A binder for this site has to cover a largely nonpolar helical surface while also accommodating the acidic side chains around it. Burying hydrocarbon is generally favorable, whereas taking water away from a carboxylate is costly unless a polar partner replaces it. The target is a DUF1642 domain-containing protein from Paenibacillus, and the binder is a 64-residue minibinder. All structures here are computed, so every effect on binding is a prediction and not a measurement.

Target sequence: MSNVDKGLAPKRPTIPAEVADAIEKARFSHWDNERIAYYVLNPDHTATGLAPLRSIPFDTLLSALINGYEREMTEEERTHAAIKREWINRDSRRHRNTYCDGFADGIEFVLGEVSMLIEGVNA

Starting binder sequence: SEARREFRELVEGFAGLIVFLRRLAEKGLISESKFRRLKRLIEEVIASMIKERIIEEFERLKSQ

The site comprises two helical stretches of the target, E75 to E86 and T98 to V114. The binder's first helix lays E9, L10, E12, F14, L17 and F20 against them. In the loop that follows, L29 makes a backbone hydrogen bond to target T79, and the second helix brings L38, I42 and V45 onto target F109 and V110. Each candidate is built on, and compared with, the best design so far, called the template.

The first candidate carries L17→F, in the first helix, where leucine rests against target G106, I107 and V110. With this edit, the binder is predicted to bind more avidly, and the candidate becomes the template. The ring keeps those partners and also reaches target F103. Nearby, binder G13 gains a backbone-to-backbone hydrogen bond with F103, and binder F20 meets target A82. The larger side chain probably fills more of the nonpolar surface and adjusts how the helix sits.

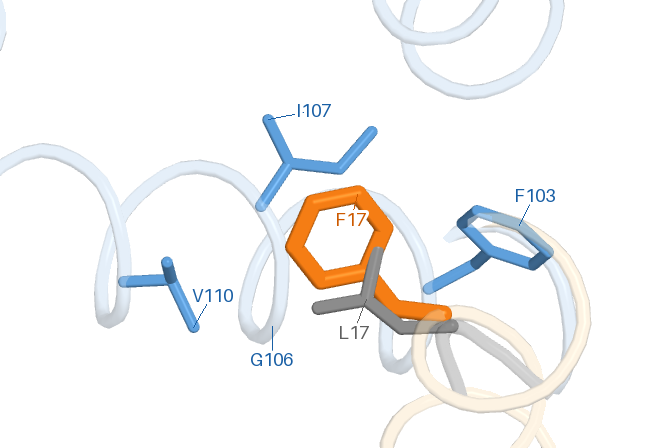
L17→F, with the old side chain in gray, the new one in orange, and target F103, G106, I107 and V110 in blue. In every panel, a dashed line is a polar contact in that particular model; the text goes by what most predictions agree on, which may be fewer bonds.

The next candidate combines E6→K with F17→L. E6, in the first helix, only grazes target T98, while F17 covers target F103, G106, I107 and V110. The computed effect on binding is favorable, and both edits are carried forward. K6 still only grazes T98, and L17 lies on F103, G106 and I107. The G13 hydrogen bond and the contact between F20 and A82 disappear, while binder L38 gains target V114.

This template differs from the start only by K6, so the lysine accounts for its advantage over the start, although its contacts do not explain why. One possibility is that a positive charge suits this acidic site at long range. Whether leucine or phenylalanine is the better companion for K6 remains untested.

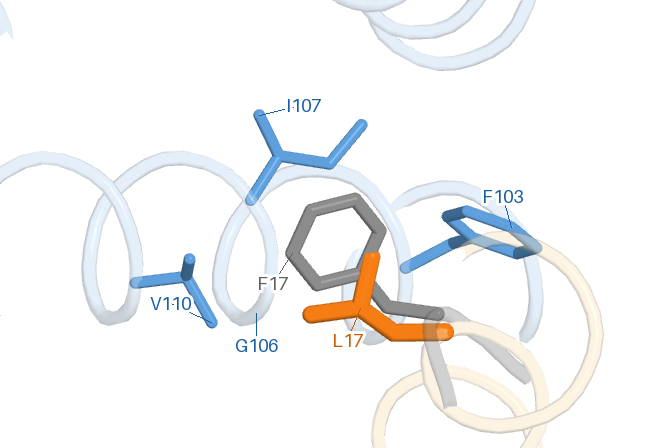
F17→L beside target F103, G106, I107 and V110.

In the second helix, R37→I replaces an arginine that brushes target V114. This candidate is predicted to bind about as tightly as the template, which stays as it is. Isoleucine finds no lasting partner on the target. The position seems too peripheral for a nonpolar side chain to bury anything useful.

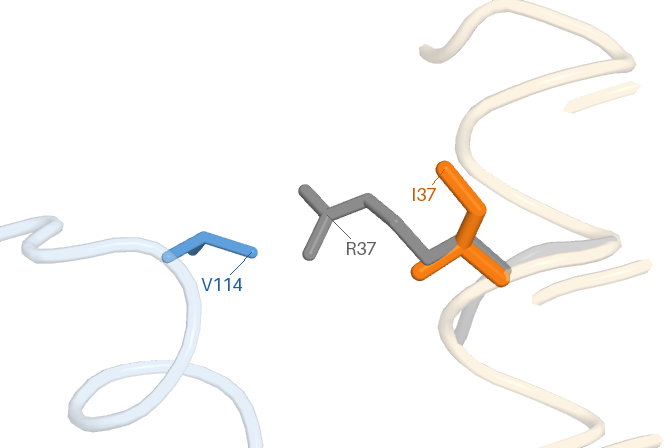
R37→I beside target V114.

L21→I alters a first-helix leucine that makes only glancing contact with target V110. The edit destabilizes the modeled complex and is set aside. I21 has no persistent contact with the target, but so small a change hardly explains the result. Isoleucine branches next to the backbone and favors helices less than leucine does, so the cost may lie within the binder's own fold.

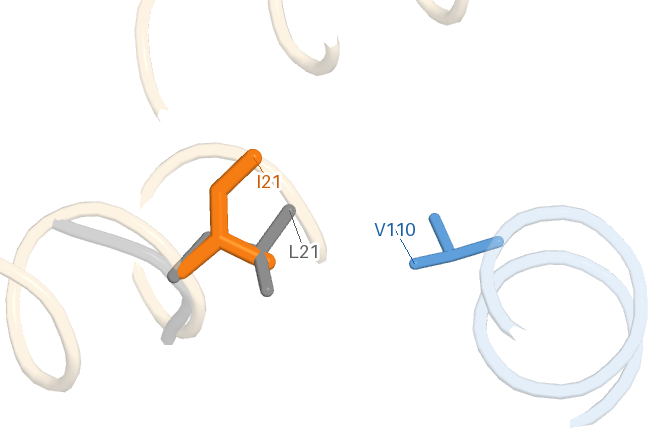
L21→I beside target V110.

L10→H and G13→V come together in the first helix. In the template, L10 lies against target T98 and G102, and G13 lightly touches target Y99, G102 and F103. The candidate is expected to bind less strongly than the template and is not kept. Valine presses on Y99, G102 and F103, but histidine makes no steady contact. Binder E9 also loses T98, and binder F14 loses target D105 and G106. Valine may be propping the helix away from the surface, although the effects of the two edits cannot be separated.

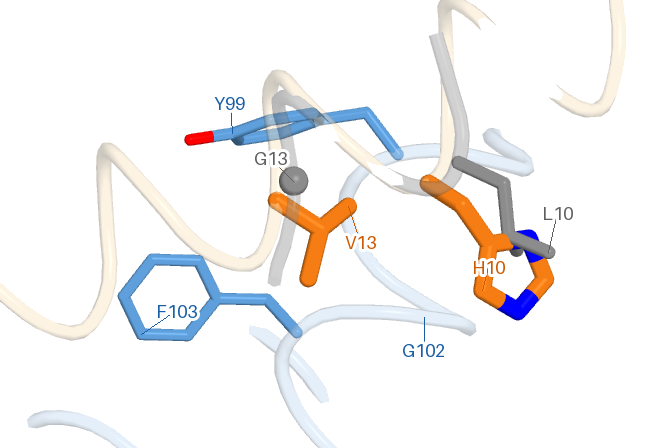
L10→H and G13→V near target Y99, G102 and F103, with the old binder superimposed on the new pose.

G13→H changes that glycine alone, at its close approach to target Y99, G102 and F103. With this edit, the binder is predicted to bind far less avidly, and the template keeps G13. The candidate cannot be placed reliably on the target, so there are no new contacts to read. Glycine has only a hydrogen for a side chain and lets helices come very close together, and an imidazole ring probably does not fit in that space.

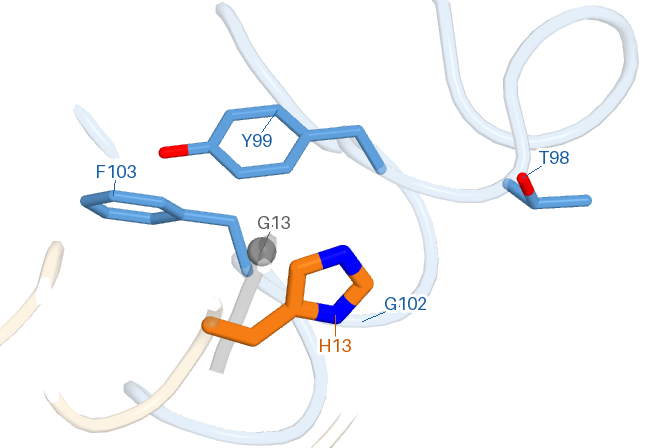
G13→H with target T98, Y99, G102 and F103.

Another pair in the first helix is L10→F and L24→K. L10 contacts target T98 and G102, while L24 leans on target I83. The predicted effect on binding is strongly unfavorable, and neither edit is retained. No dependable arrangement of the complex emerges. Lysine would put a charge against nonpolar I83, and phenylalanine might crowd the target helix near G102, so either or both could be responsible.

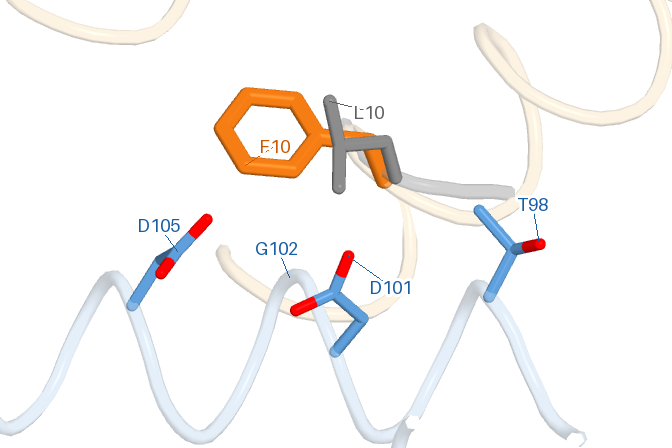
L10→F near target T98, D101, G102 and D105, with the candidate superimposed on the template's pose.

F14→I is paired with L29→I. F14 spreads from the first helix over target D105, G106 and F109, and L29 makes the loop's backbone hydrogen bond to target T79. This candidate is computed to bind far less tightly than the template and is dropped. Its position on the target is uncertain. Both edits add branching beside the backbone, and one also removes a broad aromatic face, but this comparison alone cannot divide the cost between them.

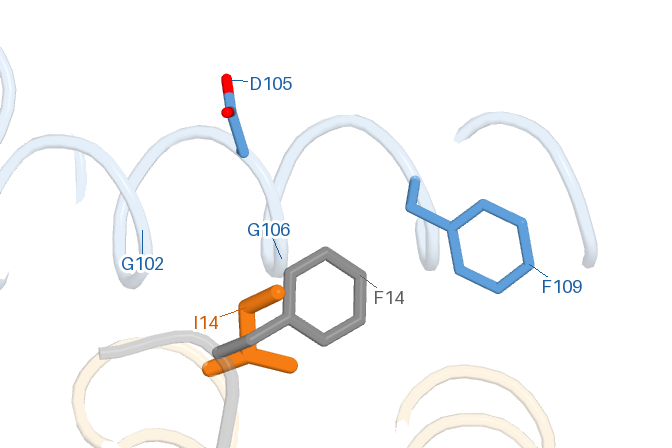
F14→I with target G102, D105, G106 and F109.

F20→R replaces a first-helix ring that spans both stretches of the site, touching target I83, E86 and F103. The edit is predicted to destabilize the complex severely, so F20 stays. The modeling yields no trustworthy placement. Arginine could in principle pair with E86, but it would also bring a charge to I83 and F103, and nonpolar cover for these residues appears to matter more.

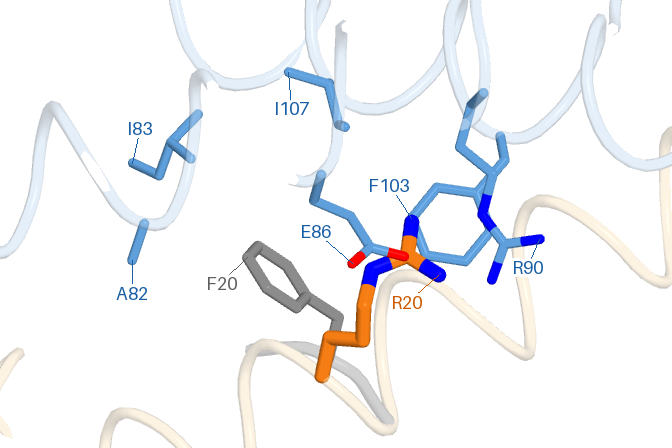
F20→R near target A82, I83, E86, R90, F103 and I107, with the candidate superimposed on the template's pose.

L29→I now appears by itself, at the loop residue whose backbone bonds to target T79. In the model, it seems to bind less strongly than the template, and it is not adopted. I29 rests on target R78 in place of that bond. Binder L24 gains target A82, binder I30 gains T79, and binder S31 makes a backbone hydrogen bond to target E75, while binder L38 loses target V114.

The loop apparently settles into an arrangement that is less favorable despite its new contacts. The predicted loss is smaller than with the earlier pair, which suggests that F14→I adds a cost of its own there.

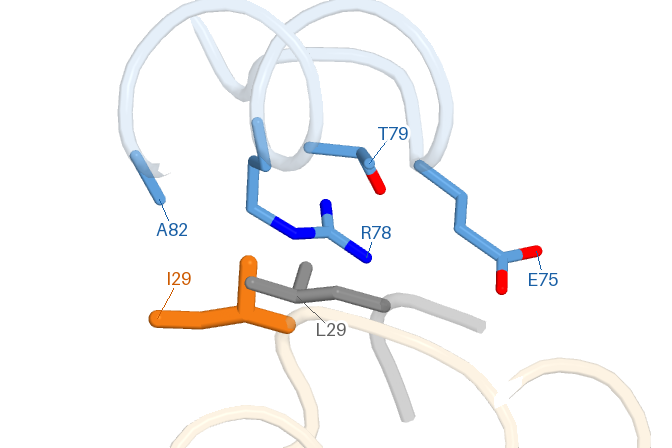
L29→I with target E75, R78, T79 and A82.

L24→M puts a longer, unbranched side chain where leucine meets target I83. With this edit, the binder is expected to bind less avidly, and the template is unchanged. Methionine keeps I83 and extends to target T79, so lost contacts are not the explanation. A flexible side chain gives up more freedom when it is held in place, which may outweigh the extra reach.

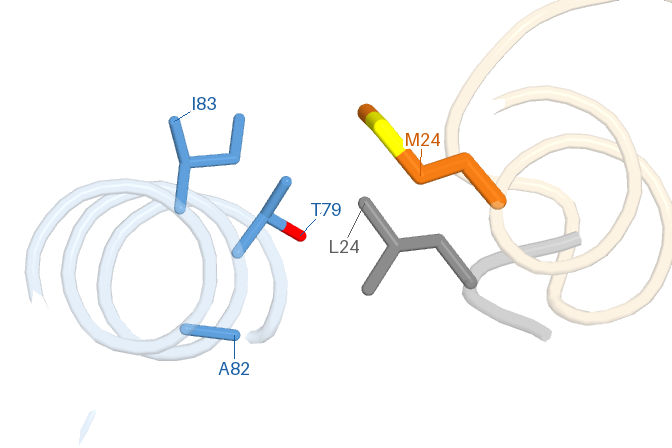
L24→M with target T79, A82 and I83.

L10→R places a charged side chain where leucine lies on target T98 and G102. Its predicted effect on binding is favorable, and the candidate becomes the template. Arginine forms salt bridges with target D101 and D105, while binder F14 gains target G102 and loses target F109. The aspartates sit about one helical turn apart, where a long side chain with a broad positive tip can reach both. That pairing probably explains the gain, and neither phenylalanine nor a mostly neutral histidine would supply it.

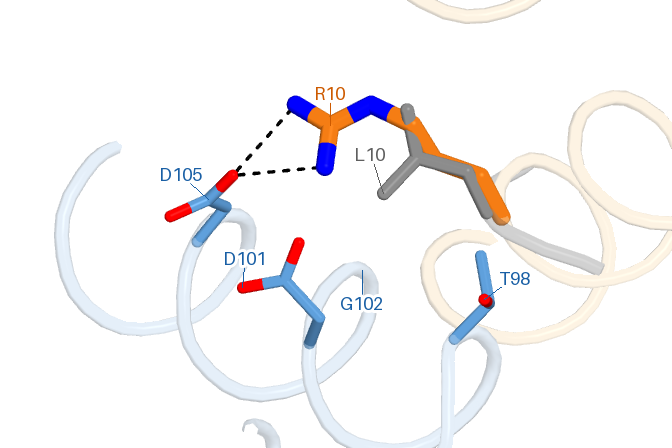
L10→R with target T98, D101, G102 and D105.

On this template, G13→N introduces a modest polar side chain where glycine skims target Y99, G102 and F103. The candidate is predicted to bind far less tightly, and glycine is retained. Asparagine sits against Y99 and G102, binder F14 regains target F109, and binder I30 meets target T79. However, R10 loses its salt bridges and binder E12 loses Y99. As in the valine candidate, contact at position 13 comes with losses nearby, consistent with a side chain wedging the helices apart.

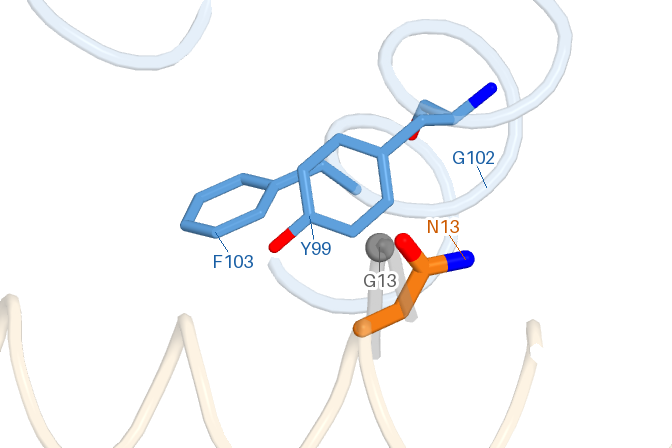
G13→N with target Y99, G102 and F103.

L41→F enlarges a second-helix residue that contacts target F109 and E113. The edit leaves the computed stability of the complex essentially unchanged and is not carried forward. Phenylalanine keeps the same partners, and binder R37 gains a salt bridge with E113. There seems to be room for the ring, and a salt bridge at the rim may add little because water competes for both charges.

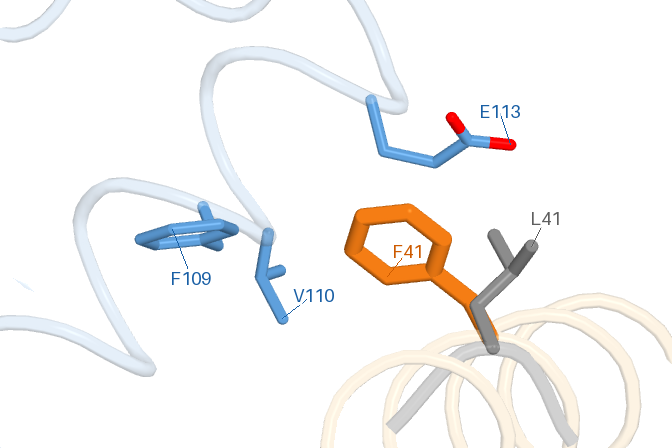
L41→F with target F109, V110 and E113.

E9→Y and G13→Y put tyrosines on successive turns of the first helix. E9 rests on target T98, and G13 lies just within reach of target Y99, G102 and F103. The candidate is predicted to bind far less strongly than the template and is discarded. No convincing bound arrangement is found. Crowding at position 13 would agree with the other replacements there, though a contribution from Y9 cannot be excluded.

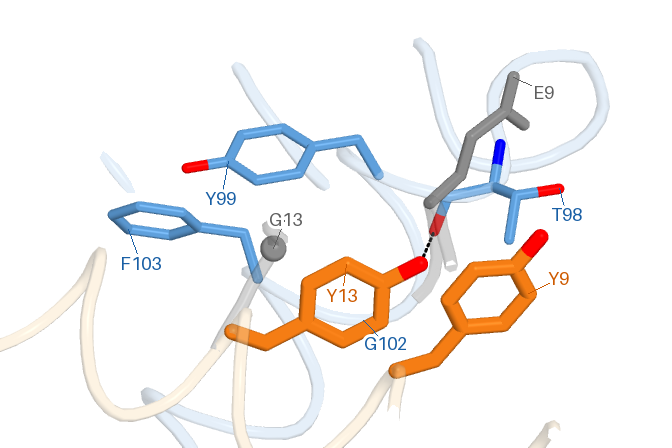
G13→Y and E9→Y with target T98, Y99, G102 and F103.

F14→L trims the side chain that now covers target G102, D105 and G106. With this edit, the modeled binder may well bind just as before, and the template keeps F14. Leucine only brushes G102 and G106, so the full ring seems dispensable when R10 is present. Leucine may suit this helix better than isoleucine, but F14→I came with a second edit on an earlier template, so the comparison is indirect.

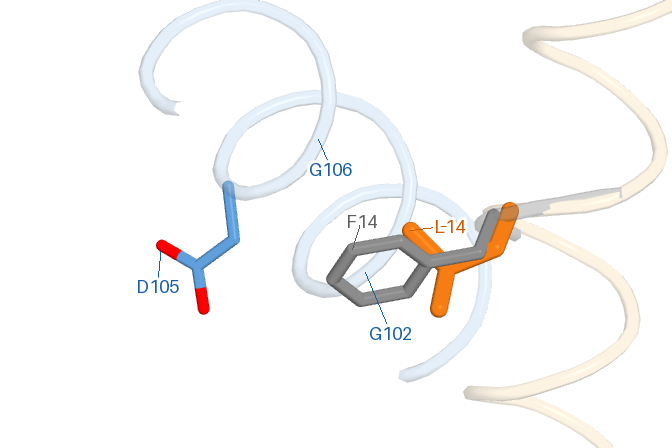
F14→L with target G102, D105 and G106.

E9→Q removes the charge from the first-helix residue lying against target T98. The predicted effect on binding is about nil, and the template stands. Glutamine has nearly the same shape and keeps the contact, which suggests that it does not depend on the charge.

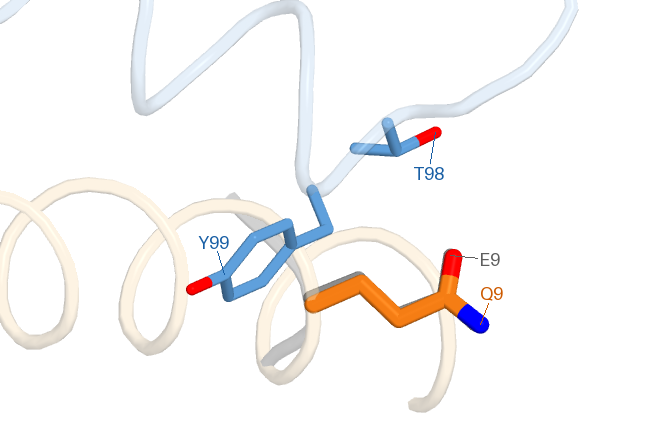
E9→Q with target T98 and Y99.

The best design overall is the template carrying E6→K and L10→R, with position 17 back at its starting leucine. It is predicted to bind far better than the start, and its interface is modeled with confidence.

Final binder sequence: SEARRKFRERVEGFAGLIVFLRRLAEKGLISESKFRRLKRLIEEVIASMIKERIIEEFERLKSQ

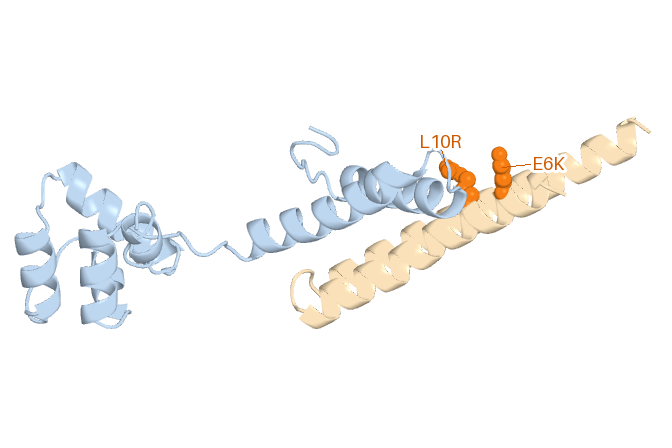
The whole final complex, with the target in pale blue, the binder in pale orange, and the side chains that differ from the start as orange spheres.

For this target, the predictions favor a closely seated first helix with a nonpolar center and positive charge toward its beginning. They prefer arginine at binder position 10, facing target D101 and D105, and lysine over glutamate at 6. Position 13 does best as glycine, opposite target Y99, G102 and F103. The nonpolar center calls for leucine or phenylalanine at 17, phenylalanine at 20 against target I83 and F103, and leucine at 21 and 24. Leucine is also preferred at 29, where the loop bonds to target T79. In the second helix, L38, L41, I42 and V45 cover the target from F109 to V114, though of these only position 41 is varied.

Glutamine at 9, leucine at 14, isoleucine at 37 and phenylalanine at 41 are each tolerated without predicted gain. The predictions argue against adding a side chain at 13, arginine at 20, isoleucine at 21 or 29, and methionine at 24. They also favor judging each edit across the whole interface, since a new contact in one place can come with the loss of more useful ones elsewhere.